# Nanobody substitutions against an ABM domain-containing protein

The target was an ABM domain-containing protein from Pseudomonadota: MSEAIAVIATVQARPGLEAEVEAIIRPCVIATRQESGCKLYAVHTDPGHPGRFVFIEQWASREALAAHERQAHFLAMVDAFQTRLQGPLQVQILRELI

The starting binder was a 120-residue nanobody: EVQLVESGGGVVQPGRSLRLSCAASGFTFSDYFMHWVRQAPGKGLEWIGWILNKEHPNYNPSLKSLVTISRDDSTNTLYLQMNSLRAEDTAIYYCARSEGASLIGEFDYWGKGTLVTVSS

The predicted pose of the binder on its target:
């Protein structure tokens, strides 16, 4: 039985593209929340860092995260990011301790 | 047994183009993220990009303008097209497999690599 996992992902929009990056993220969030393996998928702004978007995610298993990364909504989002981000995505995959 | 075999390396002049191939066997090729990674002499590994389907490969931003990744699922082959080659592109080029995009750096299978030398 696979263990649940948490993911923290950070995306930095290029200056001037913040609203465009937000618009790309929204449909992915809506679709992701309908995936059976998605326990949490929420995107936050950071008031101290304009254009920074932080994804806080929980998945039922490693297999659920892998299935998510094959979905059309995920692939469309990361494709659209390639011209709009300042630097690479930062991703942490975490296991719950407590 | 999973096998990944790179080919197409060799000596090329600066400014020329080169296409590398990676023949895959022992698994359902279309189900996996496939990656290109390179290692220049005396340097660490540099990730080039991944592809899951033909339409939307994802690249290391610093290399995006220099390379094109494609795949042919009917022949189980991964490709790397490199254009306008420079001396700093001299490296061993590896193909690798992973289960997910977020697992960049956690490849479960690697090829033996193919050497590309860019030299006059």
């Amino acid at each position: 039985m696979s263990e649940a996992i948490a993911v923290i992902a950070t995306v930095q929009a290029r200056p001037g593209l913040e609203a465009e990056v937000e618009a790309i993220i929204r449909p992915c969030v809506i679709a992701t929340r309908q995936e059976s393996g998605c326990k949490l998928y929420a995107v936050h702004t950071d008031p101290g860092h304009p254009g920074r978007f932080v994804f806080i995610e929980q998945w039922a298993s490693r297999e659920a995260l892998a299935a998510h990364e094959r979905q059309a909504h995920f692939l469309a989002m990361v494709d659209a990011f390639q011209t709009r981000l300042q630097g690479p995505l930062q991703v942490q995959i975490l296991r719950e301790l407590i | 047994e999973v096998q990944l075999v790179e080919s197409g390396g060799g000596v090329v002049q600066p400014g020329r183009s080169l296409r590398l191939s990676c023949a895959a066997s022992g698994f359902t090729f279309s189900d996996y993220f496939m990656h290109w990674v390179r290692q220049a002499p005396g340097k660490g590994l540099e990730w080039i990009g991944w592809i899951l389907n033909k339409e939307h490969p994802n690249y290391n931003p610093s290399l995006k303008s220099l390379v094109t990744i494609s795949r042919d699922d009917s022949t189980n082959t991964l490709y790397l097209q490199m254009n306008s080659l420079r001396a700093e592109d001299t490296a061993i080029y590896y193909c690798a497999r992973s289960e997910g995009a977020s697992l960049i750096g956690e490849f479960d299978y690697w090829g033996k690599g193919t050497l590309v030398t860019v030299s006059s």

Numbering is sequential along each chain. All structures and binding effects described here were inferred by computation, not observed in an experiment.

The site centred on a helical surface of the target, where hydrophobic Phe74, Leu75 and Val78 lay between Glu69 and Arg70 on one side and Asp79 and Gln82 on the other. The binder's CDR1 and CDR3 loops met the Glu69 end, while CDR2 reached from Arg70 to Gln82. Every substitution was made in the binder, starting from the best design so far, called the template.

## Variant 1: His56Arg, Ser102His, Leu103Glu

The bottom line on histidine 56 to arginine, serine 102 to histidine and leucine 103 to glutamate: predicted binding was essentially unaffected. Arg56 gave up a hydrogen bond to target Asp79 and lay against Leu75. His102 gained packing with target Glu69 and Val91, while Glu103 made no stable contact. Gains and losses may have cancelled, and the template was kept.

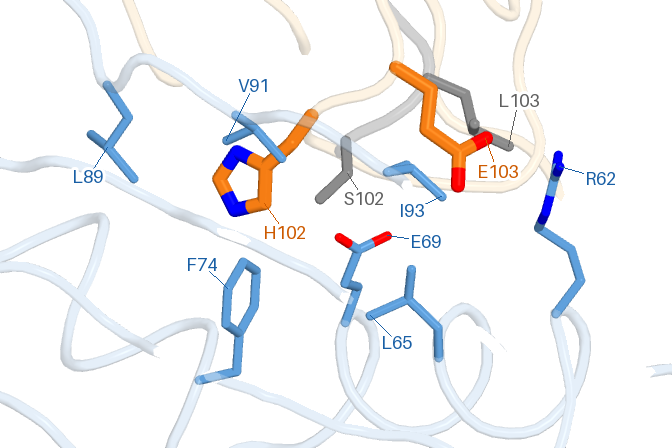
Ser102His and Leu103Glu near target Glu69, Val91 and Ile93, with old side chains gray, new ones orange and target residues blue. Here and below, any dashes link polar atoms that lie close in one sampled model; the text goes by what most predictions agree on, which may be fewer bonds.

## Variant 2: Leu52Tyr, Ser102Leu, Gly105Pro

Assessed together, leucine 52 to tyrosine, serine 102 to leucine and glycine 105 to proline were predicted to outperform the template. Tyr52 kept leucine's contacts with target Arg70 and Leu75. Where serine had only grazed target Glu69, Leu102 made a backbone hydrogen bond to it and reached Val78. Position 105 still had no stable contact. Added hydrophobic burial may have helped, though no substitution was isolated. This became the template.

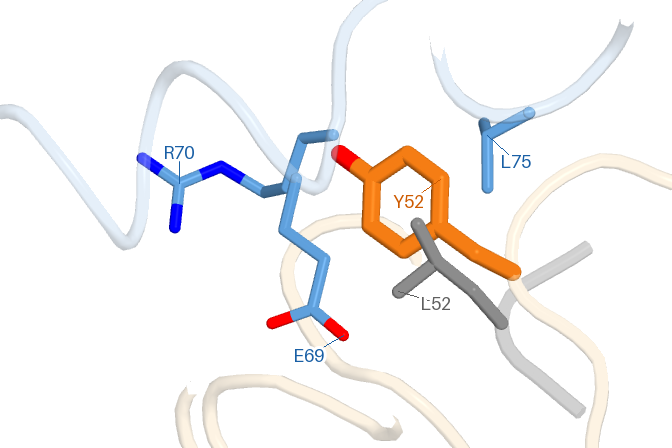
Leu52Tyr beside target Glu69, Arg70 and Leu75.

## Variant 3: Pro57Ala

If proline 57 was changed to alanine, binding was predicted to go down. Its backbone hydrogen bond to target Gln82 survived, but binder His56 and Tyr59 lost theirs to target Asp79 and Gln82, and new CDR3 contacts did not compensate. Proline's ring may have steadied CDR2 in this particular template, which was retained.

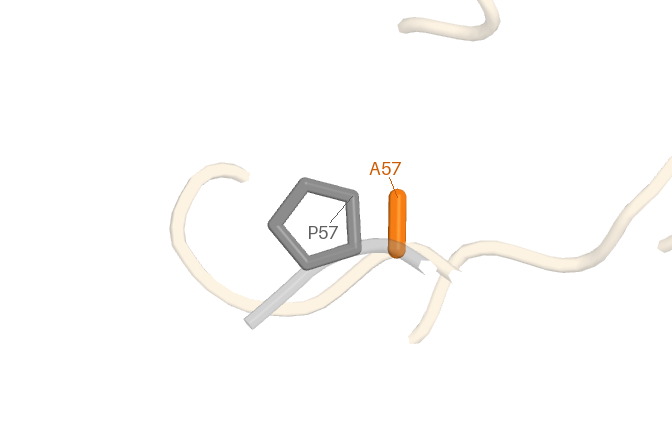
Pro57Ala, with no target residue close enough to draw.

## Variant 4: Tyr52Glu, His56Ile, Glu106Tyr

Carrying tyrosine 52 to glutamate, histidine 56 to isoleucine and glutamate 106 to tyrosine, the binder had a far weaker predicted interaction than the template. It could not be placed reliably, so its contacts were unknown. The replaced side chains had covered target Arg70 and Leu75, hydrogen-bonded to Asp79 and formed a salt bridge with Arg62. Any of these could have mattered.

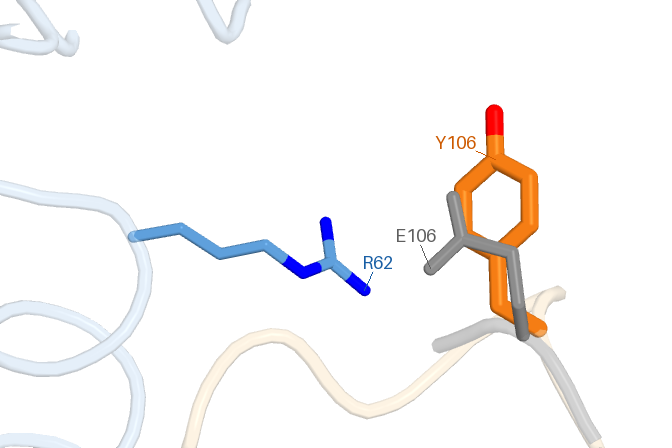
Glu106Tyr near target Arg62, with the variant laid onto the template's pose.

## Variant 5: Tyr59Gln, Gly100Arg, Glu106Asp

When tyrosine 59 to glutamine, glycine 100 to arginine and glutamate 106 to aspartate were applied, binding was expected to weaken. Gln59 kept the backbone bond to target Gln82, and Arg100, like glycine, only brushed the surface. Asp106 lost the salt bridge to target Arg62, perhaps because aspartate is shorter. Binder Leu102 also lost its hold on target Glu69 and Val78.

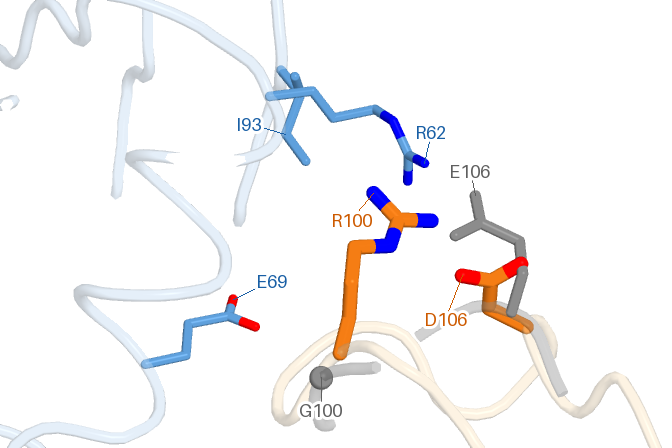
Gly100Arg and Glu106Asp with target Arg62, Glu69 and Ile93.

## Variant 6: Pro57Met, Ala101Tyr, Ile104Leu

The verdict on proline 57 to methionine, alanine 101 to tyrosine and isoleucine 104 to leucine: much poorer predicted binding. Met57 kept the backbone bond to target Gln82, but positions 101 and 104 both lost theirs to Glu69. Tyr101 took over target Arg62 and Leu65 from Ile104, leaving Leu104 against Ile93. The large ring probably displaced CDR3.

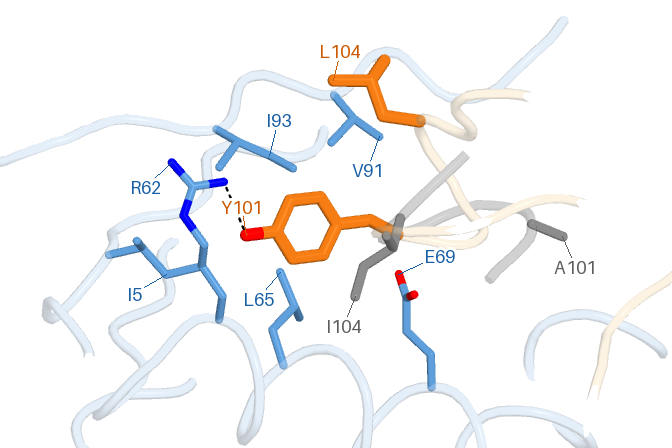
Ile104Leu and Ala101Tyr near target Arg62, Leu65, Glu69 and Ile93, with the old binder laid onto the new pose.

## Variant 7: Asn58Trp

Assessed alone, asparagine 58 to tryptophan left the binder far below the template in predicted binding. Trp58 still touched target Gln82 and added Val78, while binder His56 lost target Ala76. These modest changes did not explain so large a drop, although the bulky ring may have fitted poorly where a small amide had sat.

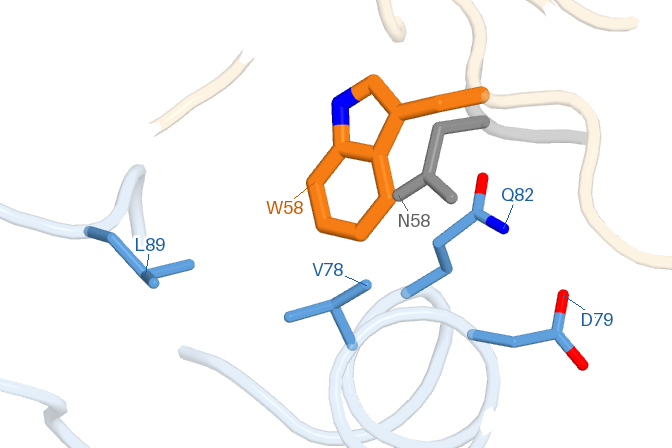
Asn58Trp among target Val78, Asp79, Gln82 and Leu89.

## Variant 8: Tyr52Glu, Ala101His, Leu102Glu

If tyrosine 52 to glutamate, alanine 101 to histidine and leucine 102 to glutamate were combined, predicted binding fell steeply. No dependable pose emerged. Tyr52 and Leu102 had rested on target Leu75 and Val78, and the cost of stripping water from carboxylates beside such hydrophobic residues was one plausible cause.

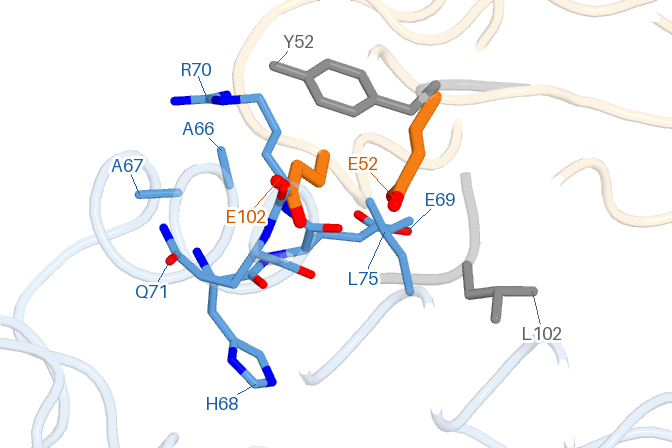
Leu102Glu and Tyr52Glu laid onto the template's pose, near target Glu69, Arg70 and Leu75.

## Variant 9: Phe107Ile

Carrying phenylalanine 107 to isoleucine, the binder formed a stronger predicted interaction than the template. Neither residue made a lasting target contact, so the contacts offered no explanation. The smaller, branched side chain may have acted indirectly on the shape of CDR3. This became the template.

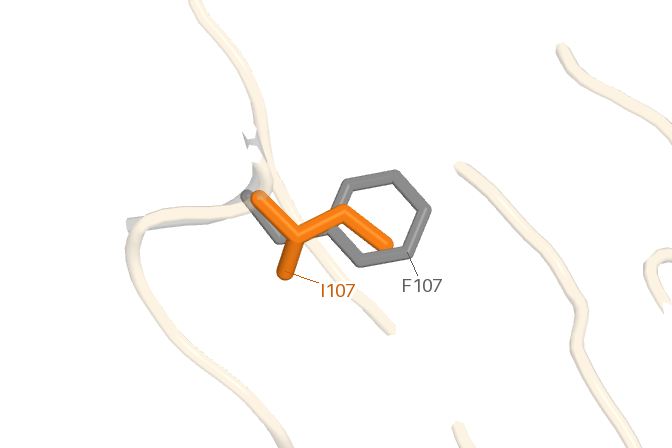
Phe107Ile, with no target residue within drawing range.

## Variant 10: Tyr52Leu, Asn53Asp, Leu102Ser

When tyrosine 52 to leucine, asparagine 53 to aspartate and leucine 102 to serine were applied, modelled binding weakened. The pose shifted, position 52 lost target Arg70, and position 53 lost Leu75. Ser102 hydrogen-bonded to target Glu69 and touched Val91 instead of Val78. Two substitutions restored starting residues, again suggesting that Tyr52, Leu102 or both were useful.

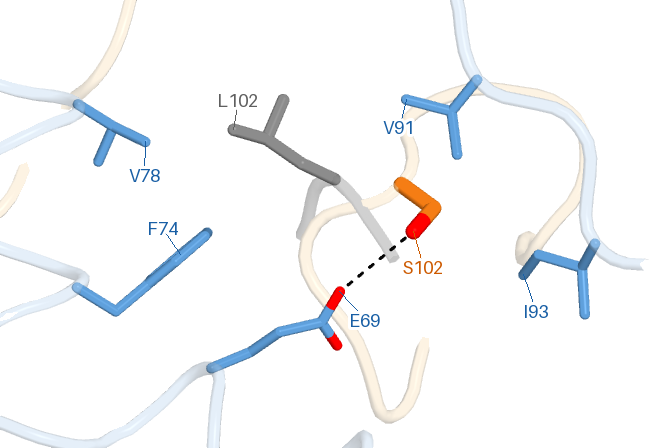
Leu102Ser with target Glu69, Phe74, Val78, Val91 and Ile93.

## Variant 11: Phe33Val, Tyr59Phe, Leu103Phe

The bottom line on phenylalanine 33 to valine, tyrosine 59 to phenylalanine and leucine 103 to phenylalanine: far poorer predicted binding. The binder's placement was uncertain. In the template, Phe33 spanned target Glu69, Arg70 and Leu75, and Leu103 nestled among target Leu65, Glu69, Phe74 and Val91. Valine may have been too small for the first role, or phenylalanine too large for the second.

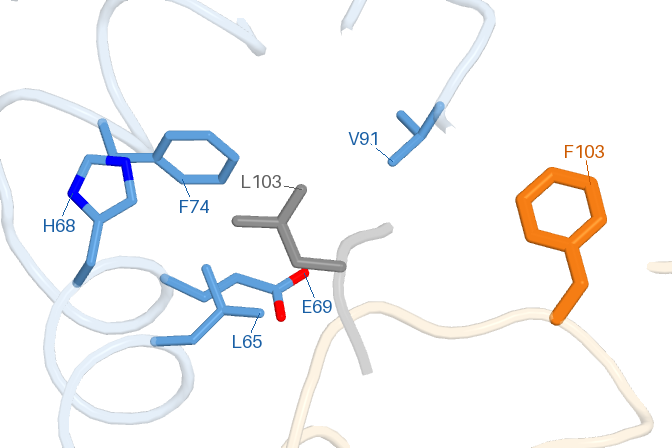
Leu103Phe laid onto the template's pose, among target Leu65, Glu69, Phe74 and Val91.

## Variant 12: Asp31Ser

Assessed with aspartate 31 to serine, the binder was predicted to perform like the template. Both residues merely skimmed target Arg70, suggesting that the negative charge contributed little. Asp31 was kept.

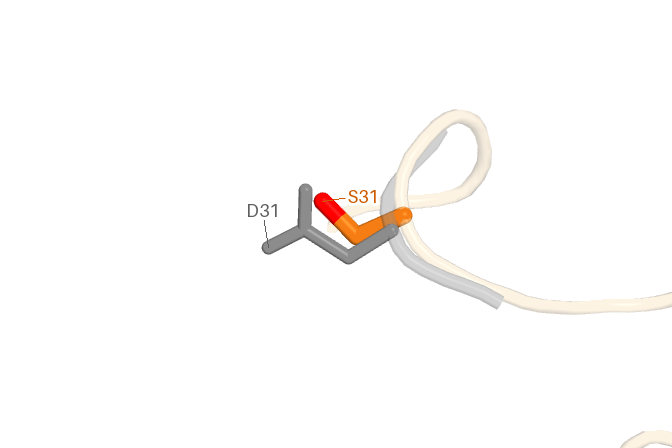
Asp31Ser, with no target residue near enough to show.

## Variant 13: Pro57Ala

If proline 57 to alanine was applied to the template now containing Ile107, predicted binding stayed about level. The backbone bond to target Gln82 persisted as the pose shifted. Binder Trp47 reached target Pro88, and Asp31 and Tyr52 hydrogen-bonded to target Arg70, while some packing against Glu69, Leu75 and Ala76 was lost. The contrast with variant 3 suggested that proline's value depended on context. The template stood.

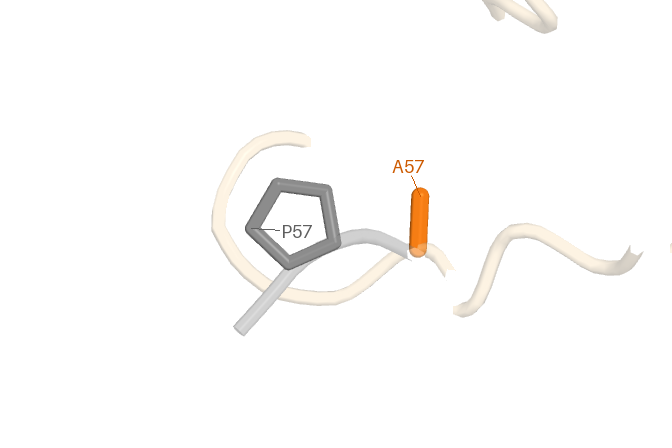
Pro57Ala, with the target too distant to draw.

## Variant 14: His56Asn, Gly100Tyr, Leu103Lys

Carrying histidine 56 to asparagine, glycine 100 to tyrosine and leucine 103 to lysine, the binder had a much weaker computed interaction than the template. Asn56 held target Asp79 but lost Leu75 and Ala76. Lys103 gave up leucine's packing and its backbone bond to target Glu69, possibly because a charge suited that largely hydrophobic patch poorly. Tyr100's new contacts, including a hydrogen bond to target Arg62, did not rescue the variant.

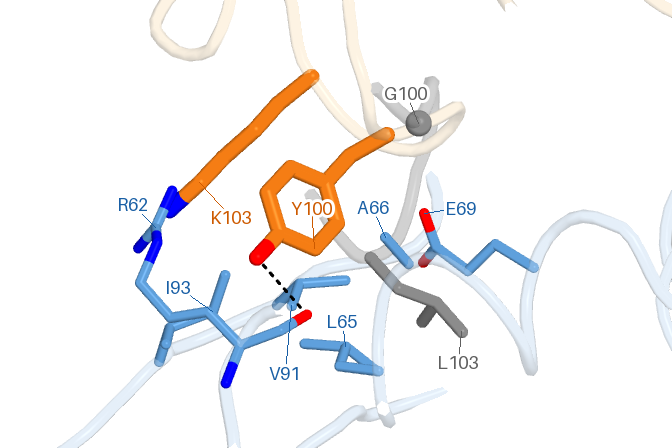
Leu103Lys and Gly100Tyr near target Arg62, Leu65, Glu69 and Val91, with the old binder laid onto the new pose.

## Variant 15: Phe33Tyr, Leu102Ile, Leu103Asn

When phenylalanine 33 to tyrosine, leucine 102 to isoleucine and leucine 103 to asparagine were applied, binding was expected to weaken sharply. Tyr33 hydrogen-bonded to the backbone of target Glu69 but left Arg70 and Leu75. Ile102 added target Phe74, while Asn103 gained a hydrogen bond to Glu69 and lost Phe74 and Val91. The new polar bonds apparently did not repay the lost packing.

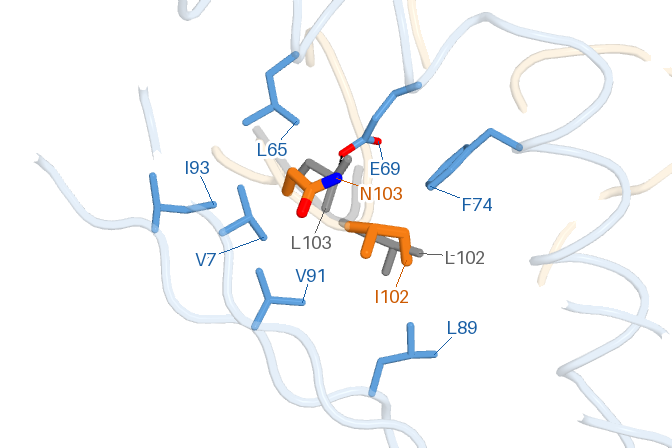
Leu103Asn and Leu102Ile with target Leu65, Glu69, Phe74 and Val91.

## Variant 16: Tyr52Phe, Asn58Tyr, Leu102Tyr

The verdict on tyrosine 52 to phenylalanine, asparagine 58 to tyrosine and leucine 102 to tyrosine: poorer predicted binding. Phe52 kept the same partners, Tyr58 added target Val78, and Tyr102 added target Phe74 and Leu89. However, binder Trp50 lost Val78, and Glu99 lost a salt bridge to target Arg62. The new rings may have crowded out existing interactions.

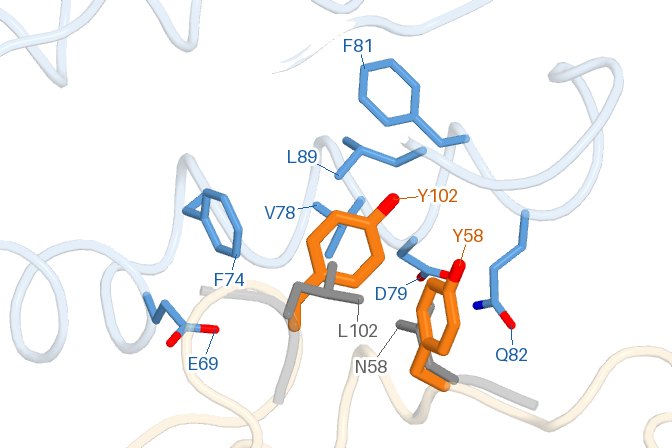
Leu102Tyr and Asn58Tyr near target Phe74, Val78, Gln82 and Leu89.

## Variant 17: Asn53Asp, Pro57Ala, Leu103Gly

Assessed together, asparagine 53 to aspartate, proline 57 to alanine and leucine 103 to glycine were predicted to outperform the template. Asp53 lost target Leu75, Gly103 kept none of leucine's contacts, and Ala57 retained the backbone bond to target Gln82. The pose shifted: binder Phe33 and Trp50 left target Leu75, Trp47 met target Pro88, and Asp31 and Tyr52 hydrogen-bonded to target Arg70.

Glycine's flexibility may have let CDR3 settle into this arrangement, but its effect was not separated from the other two substitutions. This became the template.

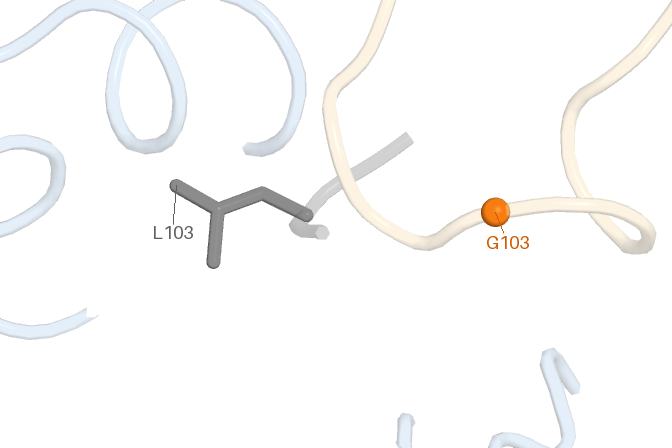
Leu103Gly, with the old binder laid onto the new pose and no target residue close enough to draw.

## Variant 18: Asp31Gln, Phe33Asp, Leu102Tyr

If aspartate 31 to glutamine, phenylalanine 33 to aspartate and leucine 102 to tyrosine were applied, predicted binding dropped a long way. No trustworthy pose was found. In the template, Asp31 and Phe33 engaged target Arg70, and Leu102 sat against target Glu69, Phe74 and Val91. Losing the ring at 33 or overfilling the space at 102 could have been responsible.

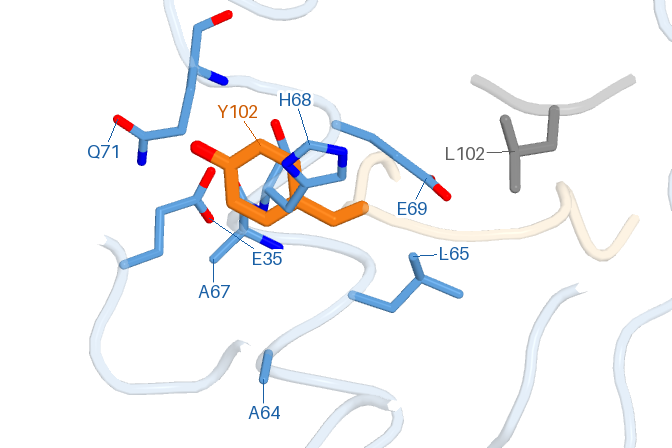
Leu102Tyr laid onto the template's pose, near target Leu65, His68 and Glu69.

## Variant 19: Phe33Leu, Asn58Tyr, Leu102Val

Carrying phenylalanine 33 to leucine, asparagine 58 to tyrosine and leucine 102 to valine, the binder had a far weaker predicted interaction than the template. Its position on the target was unresolved. Two hydrophobic side chains had shrunk, and the amide that bonded to the backbone of target Val78 was gone, but their separate costs were unknown.

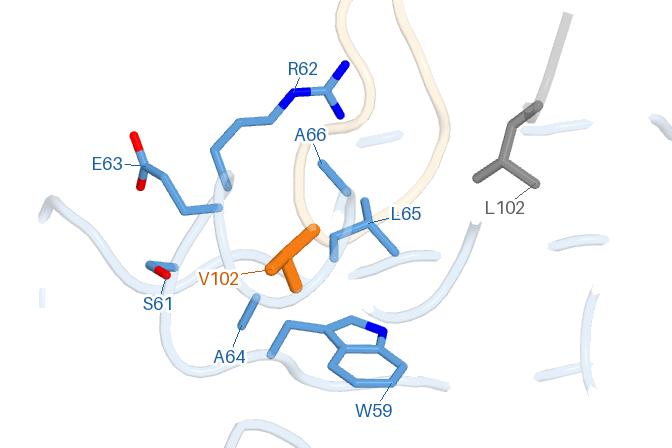
Leu102Val laid onto the template's pose, near target Arg62, Leu65 and Ala66.

## The resulting design

Variant 17 was the best overall, with a confidently modelled interface and far better predicted binding than the start. It combined Tyr52, Leu102 and Pro105 from variant 2 and Ile107 from variant 9 with its own Asp53, Ala57 and Gly103.

Its sequence was: EVQLVESGGGVVQPGRSLRLSCAASGFTFSDYFMHWVRQAPGKGLEWIGWIYDKEHANYNPSLKSLVTISRDDSTNTLYLQMNSLRAEDTAIYYCARSEGALGIPEIDYWGKGTLVTVSS

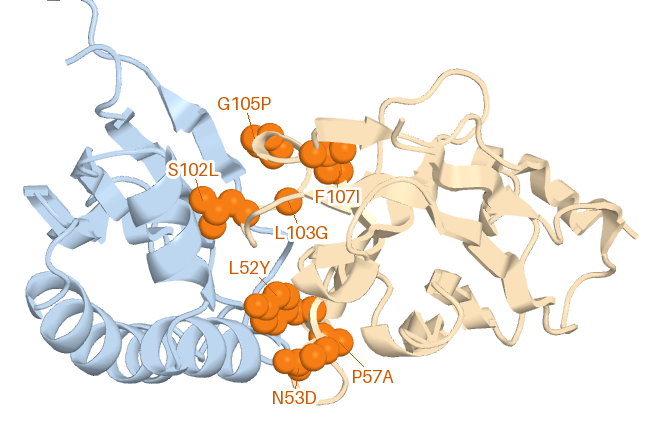
The whole final complex, with the target pale blue, the binder pale orange and side chains differing from the start as orange spheres.

## What this target wants from a binder

The predictions favored aromatic residues against target Arg70: phenylalanine at binder position 33, and tyrosine, which can both pack and hydrogen-bond, at 52. In CDR3 they favored a small Ala101 with its backbone bonded to target Glu69, Leu102 against target Phe74 and Val91, and Pro105 against target Val91 and Ile93. Gly103 and Ile107 accompanied these without direct contact, and only Ile107 gave a gain in isolation.

Along CDR2, Trp50 and His56 covered target Val78 and Leu75, the compact Asn58 bonded to the Val78 backbone, and the backbones of positions 57 and 59 held target Gln82. Framework residues Trp47, Asn60 and Pro61 extended the interface to target Pro88.

The predictions argued against a large ring at 58, most directly tryptophan. On the less certain evidence of combined substitutions, they also disfavored replacing Phe33 or Glu106, placing glutamate at 52, adding bulk at 100 or 101, and putting phenylalanine, lysine or asparagine at 103. Extra contacts at one position were a poor guide to predicted binding, which seemed to depend more on how the loops fitted as a whole.